# An antibody against the strands of a DUF3244 domain

The surface this antibody covers is made mostly of β-strands, with loops at its margins, and it mixes charged and polar side chains with leucine, isoleucine and phenylalanine. It belongs to a DUF3244 domain-containing protein from a Flavobacteriaceae bacterium. The binder is an Fv, the paired variable domains of a heavy and a light chain. All structures and outcomes here come from a structural model and, however plausible, have not been measured.

Target sequence: MKKLLLIGFIFFAVISSGFSKSGLTIPVNQTFILGELNAKNYSAEFANVSEFKVLITIQSKTSAQILNELELQPNQKIKLFISKDEIAYFKNDNEQVVKVSLDLNKGVEGMRYIKEK

Starting antibody: VH: EVQLQESGPSLVKPSQTLSLTCSVTGDSVSSSFWSWIRKFPGNKLEYMGYIRSDGSTVYHPSLKSRISITRDTSKNQHYLQLSSVTTEDTATYYCANSNLTYWGEGTLVTVSA VL: DIVLTQSPATLSVTPGDSVSLSCRASQSVRGLLHWYQQKSHESPRLLIKYVDQLDSGIPSRFSGSGSGTDFTLSINSVETEDFGMYFCQQSFLRLYTFGGGTKLEIK

Computed backbone of the complex, before any changes:
């Protein structure tokens, strides 16, 4: 029963054995941020388990340039390879919550949510 | 599900503006990103740019002085305008969704005197 | 721009043969590499997304592999409906690019 966004904090805490696996709920008008404080390259496999698109933006930490923007369709799964010099944003522009399954190959520092307005 | 259809003139004279319409069904123009791609004679594909769900745009730098992508959310359409065309702009033009999983049928535009 | 180089330009085969098509990127595309089929007078059709994920409805004789800069589309036991053009496409940078294509034709 994981109604609370405490799942985001659990990502920090863990464990060197095996991959981190979590369910995320991204509230309306919010963005989940991955890797903001991270110092290592990592991979993230995530599945959109909701009926709504998820906007993913990859941004350079140093130049603030947007390197990529993509829409992950409902029920799609992808694996992203993300540099230590990049931040990943998962934006919910829908009028409903979106849910994603996230599988990381290592602990990733700097997970948090921001409210867009 | 999502369907896209290009429409517009098939013949454009040099120095004029090429104007095409993409009609979208099965999704809202204001809730997604939408792309324009063209295929030259000889099978070279070029990604021209896209319009975001908020109406802002990103264009290929080689086209930036001549290209405009706009939309009309009430008609559920988006548009391509390419100014100052030459015969080198002769191509089949496609509209597509953001991840290029849905494409229009394409429309051949010939630039000729 | 990321340049995608496909080889060979033309591949002549008999139905039932197994083939591999190559796509090489000028820089790492980090697994954001996709494959399309285009038959005469049709729009491109997505076959494989993210290197190795078959799109819905694509026959299992199609498969993809590779990483970084080198990618392969494989067709196990080519069928007559498979002849046409094949393009790779990268979505790592937001201004996408396509390979020059490989024509798969009957021998």
């Amino acid at each position: 029963m994981k109604k609370l966004l405490l799942i985001g904090f659990i990502f920090f805490a863990v464990i060197s054995s095996g991959f981190s696996k979590s369910g995320l709920t991204i509230p309306v008008n919010q963005t989940f941020i991955l890797g903001e404080l991270n110092a290592k390259n990592y991979s993230a496999e995530f599945a959109n388990v909701s009926e709504f698109k998820v906007l993913i933006t990859i941004q350079s930490k140093t130049s603030a340039q947007i390197l990529n923007e993509l829409e992950l369709q409902p029920n799609q799964k992808i694996k992203l390879f993300i540099s230590k010099d990049e931040i990943a944003y998962f934006k919910n522009d829908n009028e409903q919550v979106v849910k994603v399954s996230l599988d990381l190959n290592k602990g990733v520092e700097g997970m948090r949510y921001i409210k867009e307005k | 599900e999502v369907q896209l259809q290009e429409s517009g003139p098939s013949l454009v004279k040099p120095s004029q503006t090429l104007s095409l319409t993409c009609s979208v069904t099965g999704d809202s123009v204001s809730s997604s990103f939408w792309s324009w791609i063209r295929k030259f004679p000889g099978n070279k594909l070029e990604y021209m740019g896209y319009i975001r769900s908020d109406g802002s745009t990103v264009y290929h730098p080689s086209l930036k002085s001549r290209i405009s992508i706009t939309r009309d959310t009430s008609k559920n359409q988006h548009y391509l305008q390419l100014s100052s065309v030459t015969t080198e702009d002769t191509a089949t033009y496609y509209c597509a969704n953001s991840n290029l999983t849905y494409w229009g049928e394409g429309t051949l535009v010939t630039v000729s005197a | 721009d990321i340049v995608l180089t496909q080889s060979p330009a033309t591949l002549s085969v008999t139905p039932g043969d197994s083939v591999s098509l190559s796509c090489r990127a000028s820089q790492s595309v980090r697994g954001l590499l996709h494959w399309y089929q285009q038959k005469s007078h049709e729009s491109p059709r997505l076959l494989i997304k993210y290197v190795d994920q078959l799109d819905s409805g694509i026959p299992s004789r199609f498969s993809g592999s590779g990483s970084g800069t080198d990618f392969t589309l494989s067709i196990n036991s080519v069928e007559t409906e498979d002849f046409g053009m094949y393009f790779c496409q990268q979505s790592f940078l937001r201004l996408y690019t396509f390979g020059g294509g490989t024509k798969l034709e009957i021998k």

Numbering runs sequentially along each chain and follows no antibody scheme. Antibody residues are labelled heavy or light.

At the start, the heavy chain gathers around target E69 and E71 and reaches across to K53 and L55. The light chain meets target I66, L67 and N68 on one side, and I78, F81 and E86 on the other. Each design makes substitutions in the best sequence so far, the parent sequence, and is compared with it.

## Light R30G

The interface with the target after light R30G is predicted to be less stable. In the parent sequence, this CDR-L1 arginine lies against target F81 and forms a salt bridge with target E86. Glycine only grazes F81 and loses the bridge. A new salt bridge between light R94 and target E69 apparently does not make up for that, and the substitution is dropped.

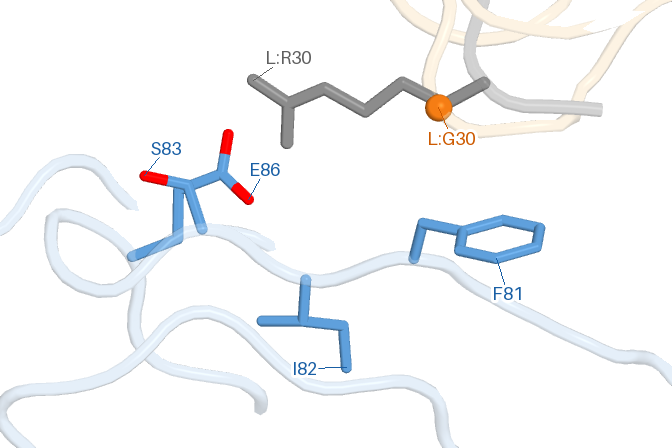
Light R30G near target F81 and E86, with the old side chain in gray, the new one in orange and target residues in blue. Only one of the repeated predictions is pictured each time, with dashes for its possible hydrogen bonds; the text goes by what most predictions agree on, which may be fewer bonds.

## Heavy F33Y/Y50R

The bottom line on heavy F33Y/Y50R is much poorer predicted binding. Heavy F33, in CDR-H1, normally rests on target L55, E69 and E71 and hydrogen-bonds to E71 through its backbone. Heavy Y50, in CDR-H2, hydrogen-bonds to target E69. The variant cannot be placed reliably on the target, so there are no new contacts to interpret and neither substitution can be singled out. Both are discarded.

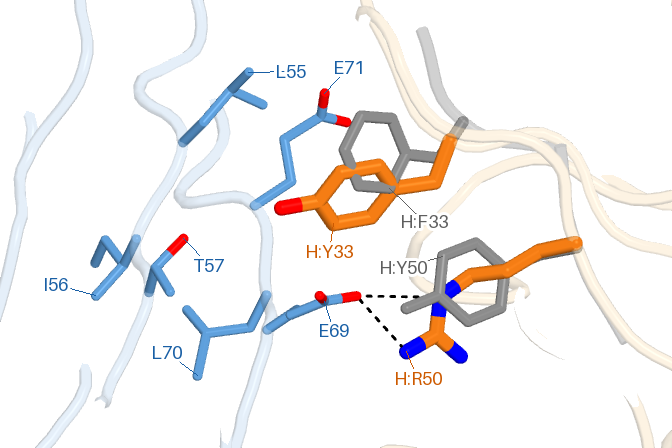
Heavy F33Y/Y50R with target L55, E69 and E71.

## Heavy F33W

The computed binding verdict on heavy F33W is steady. Tryptophan covers the same target residues as phenylalanine, L55, E69 and E71, and keeps the backbone hydrogen bond. Target E69 also gains contact with heavy Y50 and a salt bridge with light R94. The site seems to have room for a larger ring without rewarding it, so phenylalanine stays.

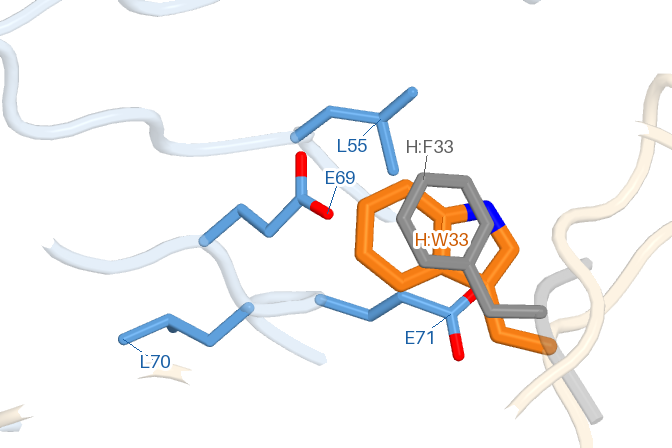
Heavy F33W beside target L55, E69 and E71.

## Light S91L

In silico, the light S91L variant's affinity improves over the parent sequence. This CDR-L3 position keeps its backbone hydrogen bond to target N68, and leucine now reaches target L70. Light L32 also settles against target L70 and I78, while heavy N99 gains a hydrogen bond to the backbone of target E71. Replacing a small polar side chain with a hydrophobic one probably helps bury this nonpolar patch. The substitution joins the parent sequence.

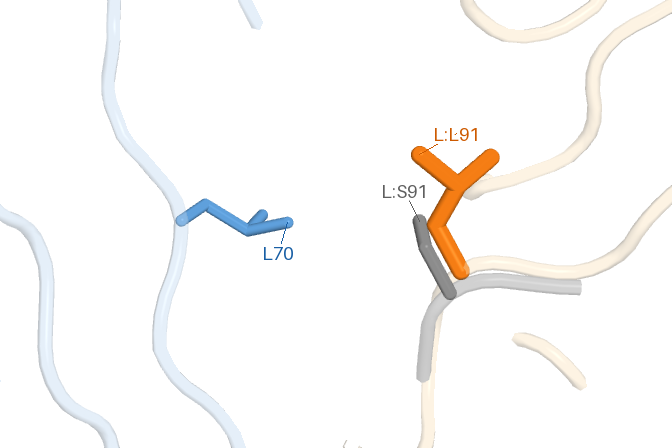
Light S91L next to target L70.

## Light R30L/Y50I

After light R30L/Y50I, the modelled interface is far less stable. In the parent sequence, light R30 holds target F81 and E86, including a hydrogen bond to the F81 backbone, and light Y50 in CDR-L2 leans on target I78. The variant sits differently on the target, with leucine against E36 and isoleucine against T62, S63 and A64. Losing both sets of contacts may leave the original placement unsupported, though their shares cannot be separated. The pair is dropped.

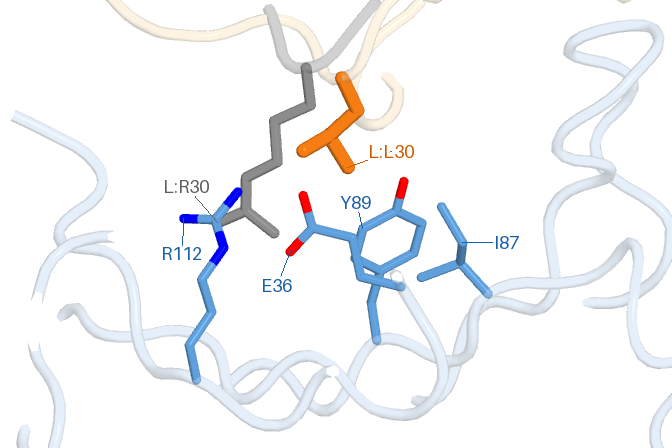
Light R30L near target E36, I87, Y89 and R112, with the old binder laid onto the new pose.

## Light L93T

For light L93T, the bottom line is improved predicted binding. Leucine at this CDR-L3 position only brushes target L67, and threonine just as lightly brushes L67 and N68. Light R94 meanwhile loses its packing against target I66. These contacts do not explain the gain, although a compact, β-branched residue might suit the loop's shape. Threonine is carried forward.

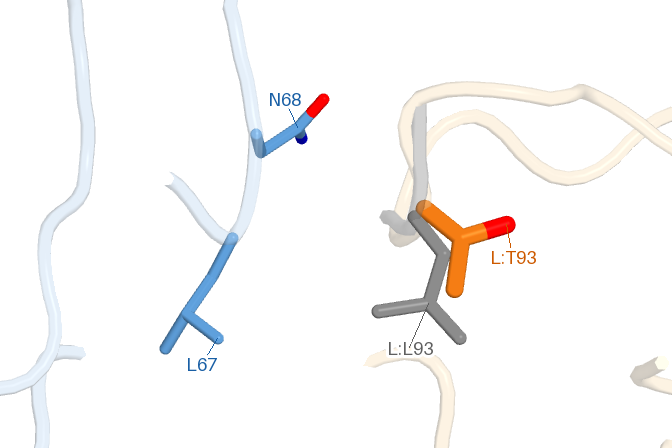
Light L93T beside target L67 and N68.

## Heavy T57A

With heavy T57A, the predicted binding verdict is unchanged. The position lies in CDR-H2, but neither threonine nor alanine makes lasting contact with the target. There appears to be little at stake here, and the parent sequence keeps threonine.

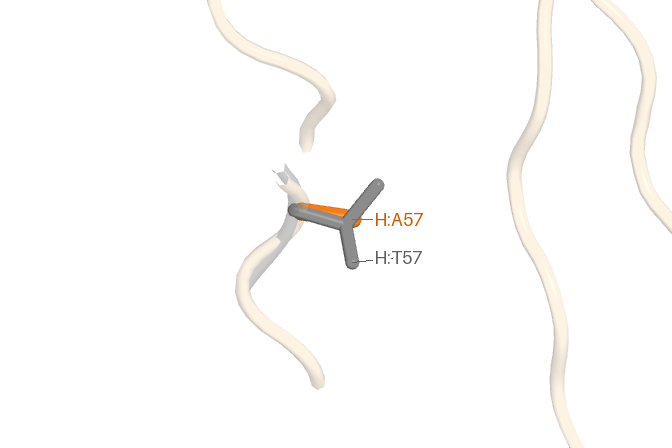
Heavy T57A, with no target residue close enough to be drawn.

## Light K49T/Y50Q

The computed affinity of light K49T/Y50Q is on par with the parent sequence. Light K49, a framework residue, has a glancing contact with target Q76 that threonine gives up. Glutamine at light 50 still lies against target I78 and adds a hydrogen bond to the backbone of target K79. Light Q53 loses its bond to the target K77 backbone, however, and light L32 moves from target L70 to L80. Gains and losses seem to cancel, and neither substitution is kept.

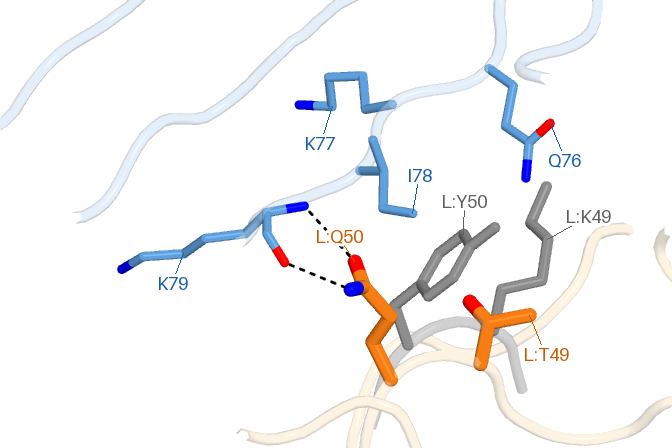
Light K49T/Y50Q along target Q76, K77, I78 and K79.

## Light R94P

Light R94P leaves an interface that is predicted to be less stable. The CDR-L3 arginine lies along target N68 and E69, whereas proline meets L67 and N68, and heavy Y50 moves against target E69. Proline removes a positive charge near that glutamate. It also lacks a backbone NH and restricts the loop, either of which could matter beside a strand. Arginine stays.

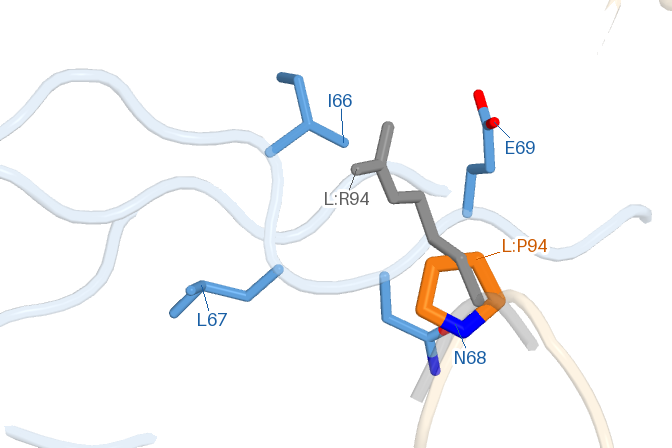
Light R94P alongside target I66, L67, N68 and E69.

## Heavy S53T

The bottom line for heavy S53T is that predicted binding is unaffected. Serine in CDR-H2 just reaches target D93, and threonine skims both D93 and E71. The added methyl group makes no firm contact, which may be why it matters so little. Serine is retained.

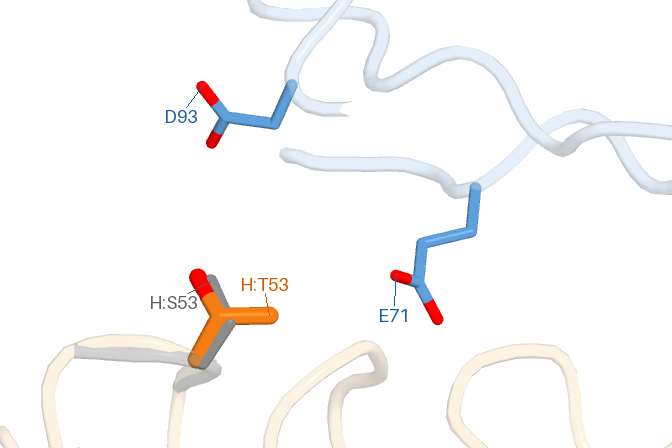
Heavy S53T near target E71 and D93.

## Light R30K

For light R30K, the modelled verdict is that binding worsens. Lysine keeps the positive charge and still rests on target F81, but loses both the hydrogen bond to the F81 backbone and the salt bridge with target E86. Charge alone seems insufficient: arginine's longer reach and broad guanidinium group probably let it serve both partners at once. The parent sequence keeps arginine.

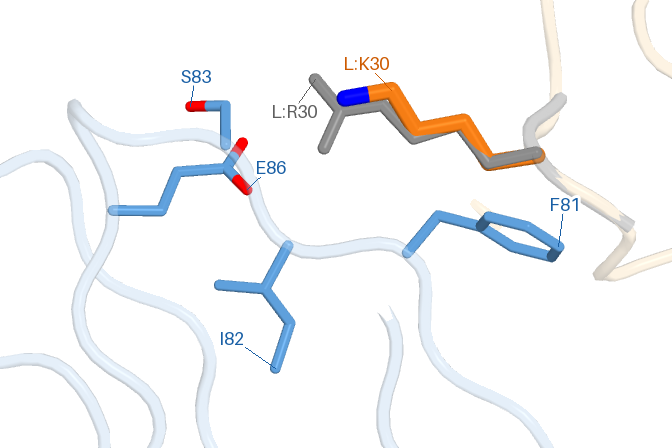
Light R30K near target F81 and E86.

## Light F92P

In silico, the affinity of light F92P falls far below that of the parent sequence. The backbone hydrogen bond from this CDR-L3 position to target N68 survives, but the surroundings shift. Light R30 picks up target L67 and now bonds to the target F81 backbone through its own backbone. Light L32 trades target I78 for N68, and heavy R52 loses its packing against target E69. Proline may distort the loop enough to disturb both chains' fit, and it is discarded.

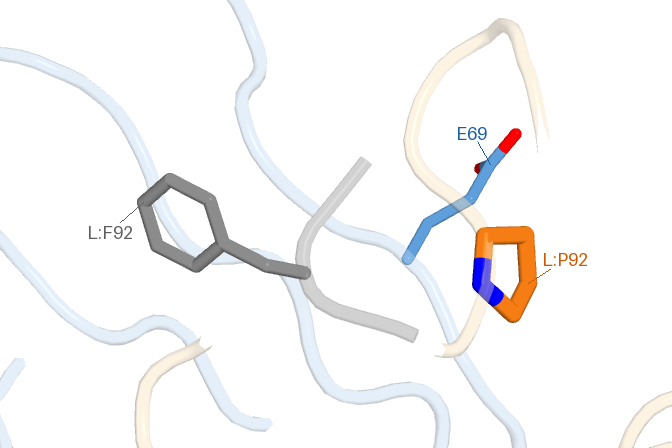
Light F92P with target E69, the old binder laid onto the new pose.

## Heavy S32G / light Y96R

The interface after heavy S32G and light Y96R is predicted to be more stable. In CDR-H1, serine rests on target K53, while glycine only skims K53, L55, E71 and D93. In CDR-L3, tyrosine hardly reaches target E69 and L70, while arginine hydrogen-bonds to N68 and the E69 backbone.

Elsewhere, heavy S31 gains a hydrogen bond to target D93, heavy F33 reaches target L70, and heavy Y50 presses against target E69. Heavy S98 loses its bond to target E71, and light L32 leaves target L70. Arginine's hydrogen-bond donors suit this acidic strand, and glycine may let its loop settle, but neither can be credited alone. Both enter the parent sequence.

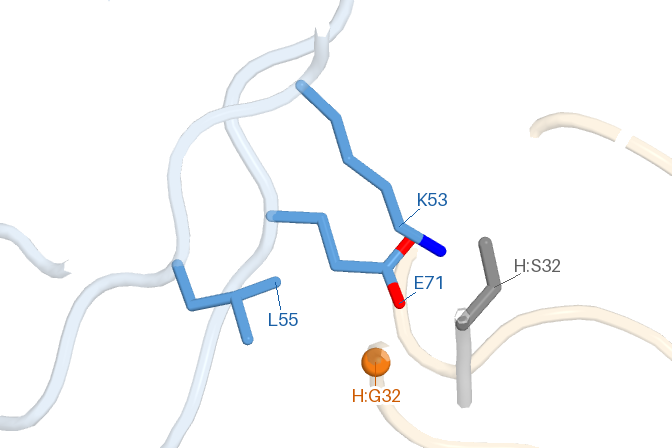
Heavy S32G near target K53, L55 and E71.

## Heavy F33L

The bottom line on heavy F33L is no real change in predicted binding. Leucine gives up target L55 and L70 but keeps the contacts with E69 and E71, including the backbone hydrogen bond. Heavy S53 gains a hydrogen bond to target D93. An aromatic ring therefore seems optional, although with no advantage to leucine, phenylalanine stays.

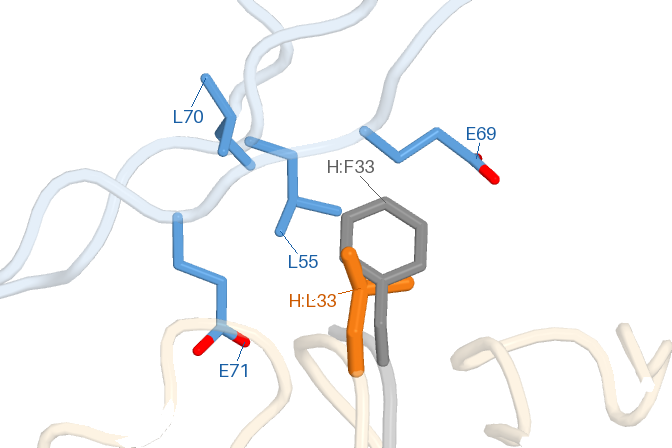
Heavy F33L with target L55, E69, L70 and E71.

## Heavy F33I/N99F

The computed binding verdict on heavy F33I/N99F is worse. Isoleucine keeps target L55 and the backbone hydrogen bond to E71, but no longer lies across E69, L70 and E71. Phenylalanine at heavy 99, in CDR-H3, covers those residues instead, at the cost of asparagine's hydrogen bond to the E71 backbone. Light L32 also leaves target I78, while heavy S53 and S98 gain bonds to target D93 and E71, respectively. The lost backbone bond or isoleucine's different shape could be responsible, and both substitutions are dropped.

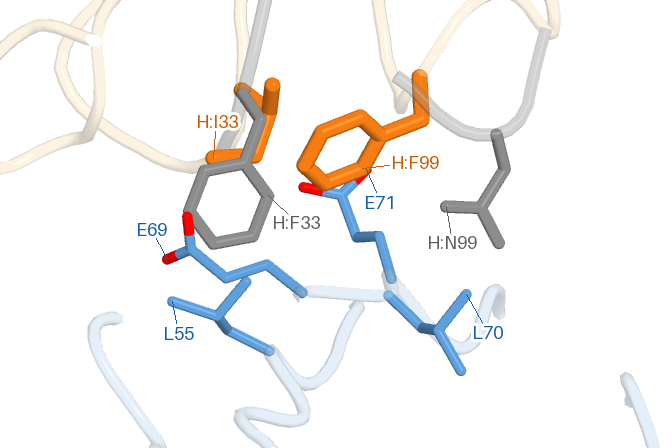
Heavy F33I/N99F against target L55, E69, L70 and E71.

## Heavy S31R

The modelled affinity of heavy S31R matches that of the parent sequence. This CDR-H1 position keeps its backbone hydrogen bond to target K53. Serine's hydrogen bond to target D93 gives way to simple packing, and no salt bridge forms despite the opposite charges. The exchange looks even, so serine remains.

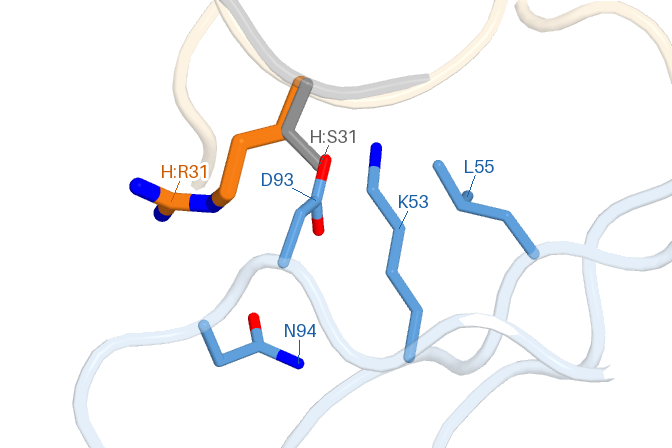
Heavy S31R near target K53 and D93.

## Heavy R52Q

With heavy R52Q, the interface is predicted to be about as stable as before. The CDR-H2 arginine lies against target E69 and forms a salt bridge with it, whereas glutamine makes only faint contact. Light R94 forms its own salt bridge with target E69, which may compensate. The substitution is not adopted.

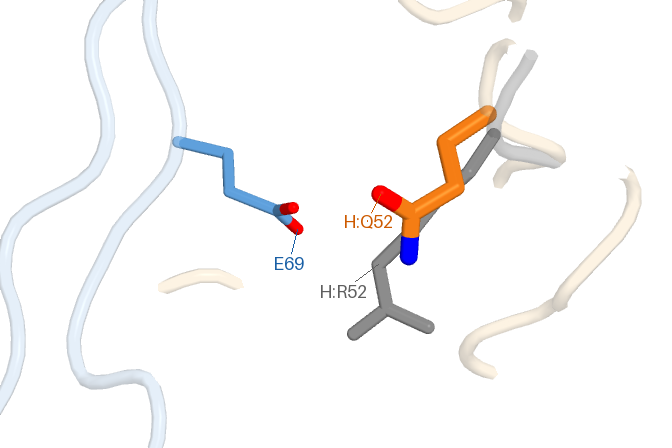
Heavy R52Q beside target E69.

## Heavy D27S / light T93V

For heavy D27S with light T93V, the bottom line is essentially unchanged predicted binding. Serine in CDR-H1 loses aspartate's salt bridge with target K53, and heavy F33 slips off target L70. Valine in CDR-L3 brushes target L67 and N68 just as threonine does. Unless the effects offset each other, neither that salt bridge nor threonine's hydroxyl matters much. The parent sequence stands.

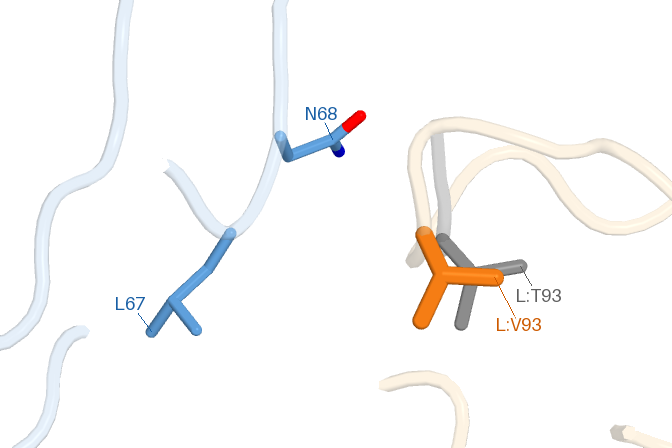
Light T93V next to target L67 and N68.

## The resulting antibody

The best design overall carries heavy S32G and light S91L/L93T/Y96R. It is predicted to bind far better than the starting antibody, and its modelled interface is a confident one.

Final sequence: VH: EVQLQESGPSLVKPSQTLSLTCSVTGDSVSSGFWSWIRKFPGNKLEYMGYIRSDGSTVYHPSLKSRISITRDTSKNQHYLQLSSVTTEDTATYYCANSNLTYWGEGTLVTVSA VL: DIVLTQSPATLSVTPGDSVSLSCRASQSVRGLLHWYQQKSHESPRLLIKYVDQLDSGIPSRFSGSGSGTDFTLSINSVETEDFGMYFCQQLFTRLRTFGGGTKLEIK

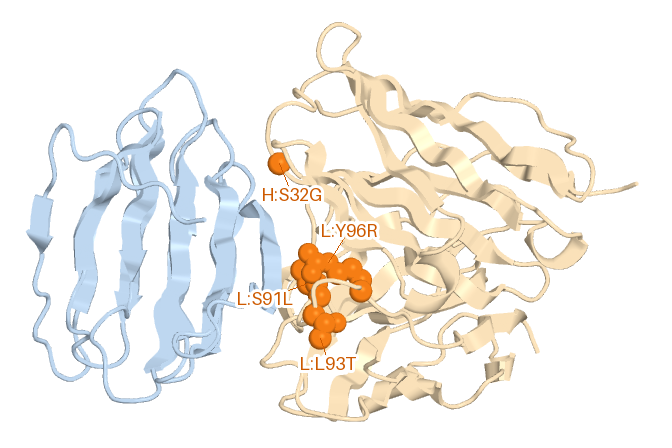
The whole final complex, with the target in pale blue, the binder in pale orange and the side chains that differ from the start as orange spheres.

## What this target wants

The predictions favor a binder that follows the target strand from L67 to E71, with CDR-L3 supplying much of the hold. Light 91 and 92 hydrogen-bond to target N68 through their backbones, and leucine at light 91 adds hydrophobic contact with target L70. Light 93 does better with threonine than leucine, and valine appears to serve too. Arginine is favored over proline at light 94. At light 96 it bonds to target N68 and E69, though its benefit is seen only together with glycine at heavy 32.

The clearest side-chain preference is arginine at light 30, spanning target F81 and E86, where even lysine falls short. Heavy 33 suits a sizeable hydrophobic residue over target E69 and E71, whether phenylalanine, tryptophan or leucine. The favored design also keeps heavy Y50 and N99 as hydrogen-bond partners for that strand, though neither is tested alone. Heavy 31, 52, 53 and 57 tolerate the substitutions tried, as do light 49 and 50 when changed together to threonine and glutamine.

The predictions argue against replacing light R30, against proline at light 92 or 94, and against the heavy pairs F33Y/Y50R and F33I/N99F. They also suggest judging each salt bridge separately: designs that lose the one to target E86 fare worse, while those that give up a bridge to target K53 or E69 can hold level.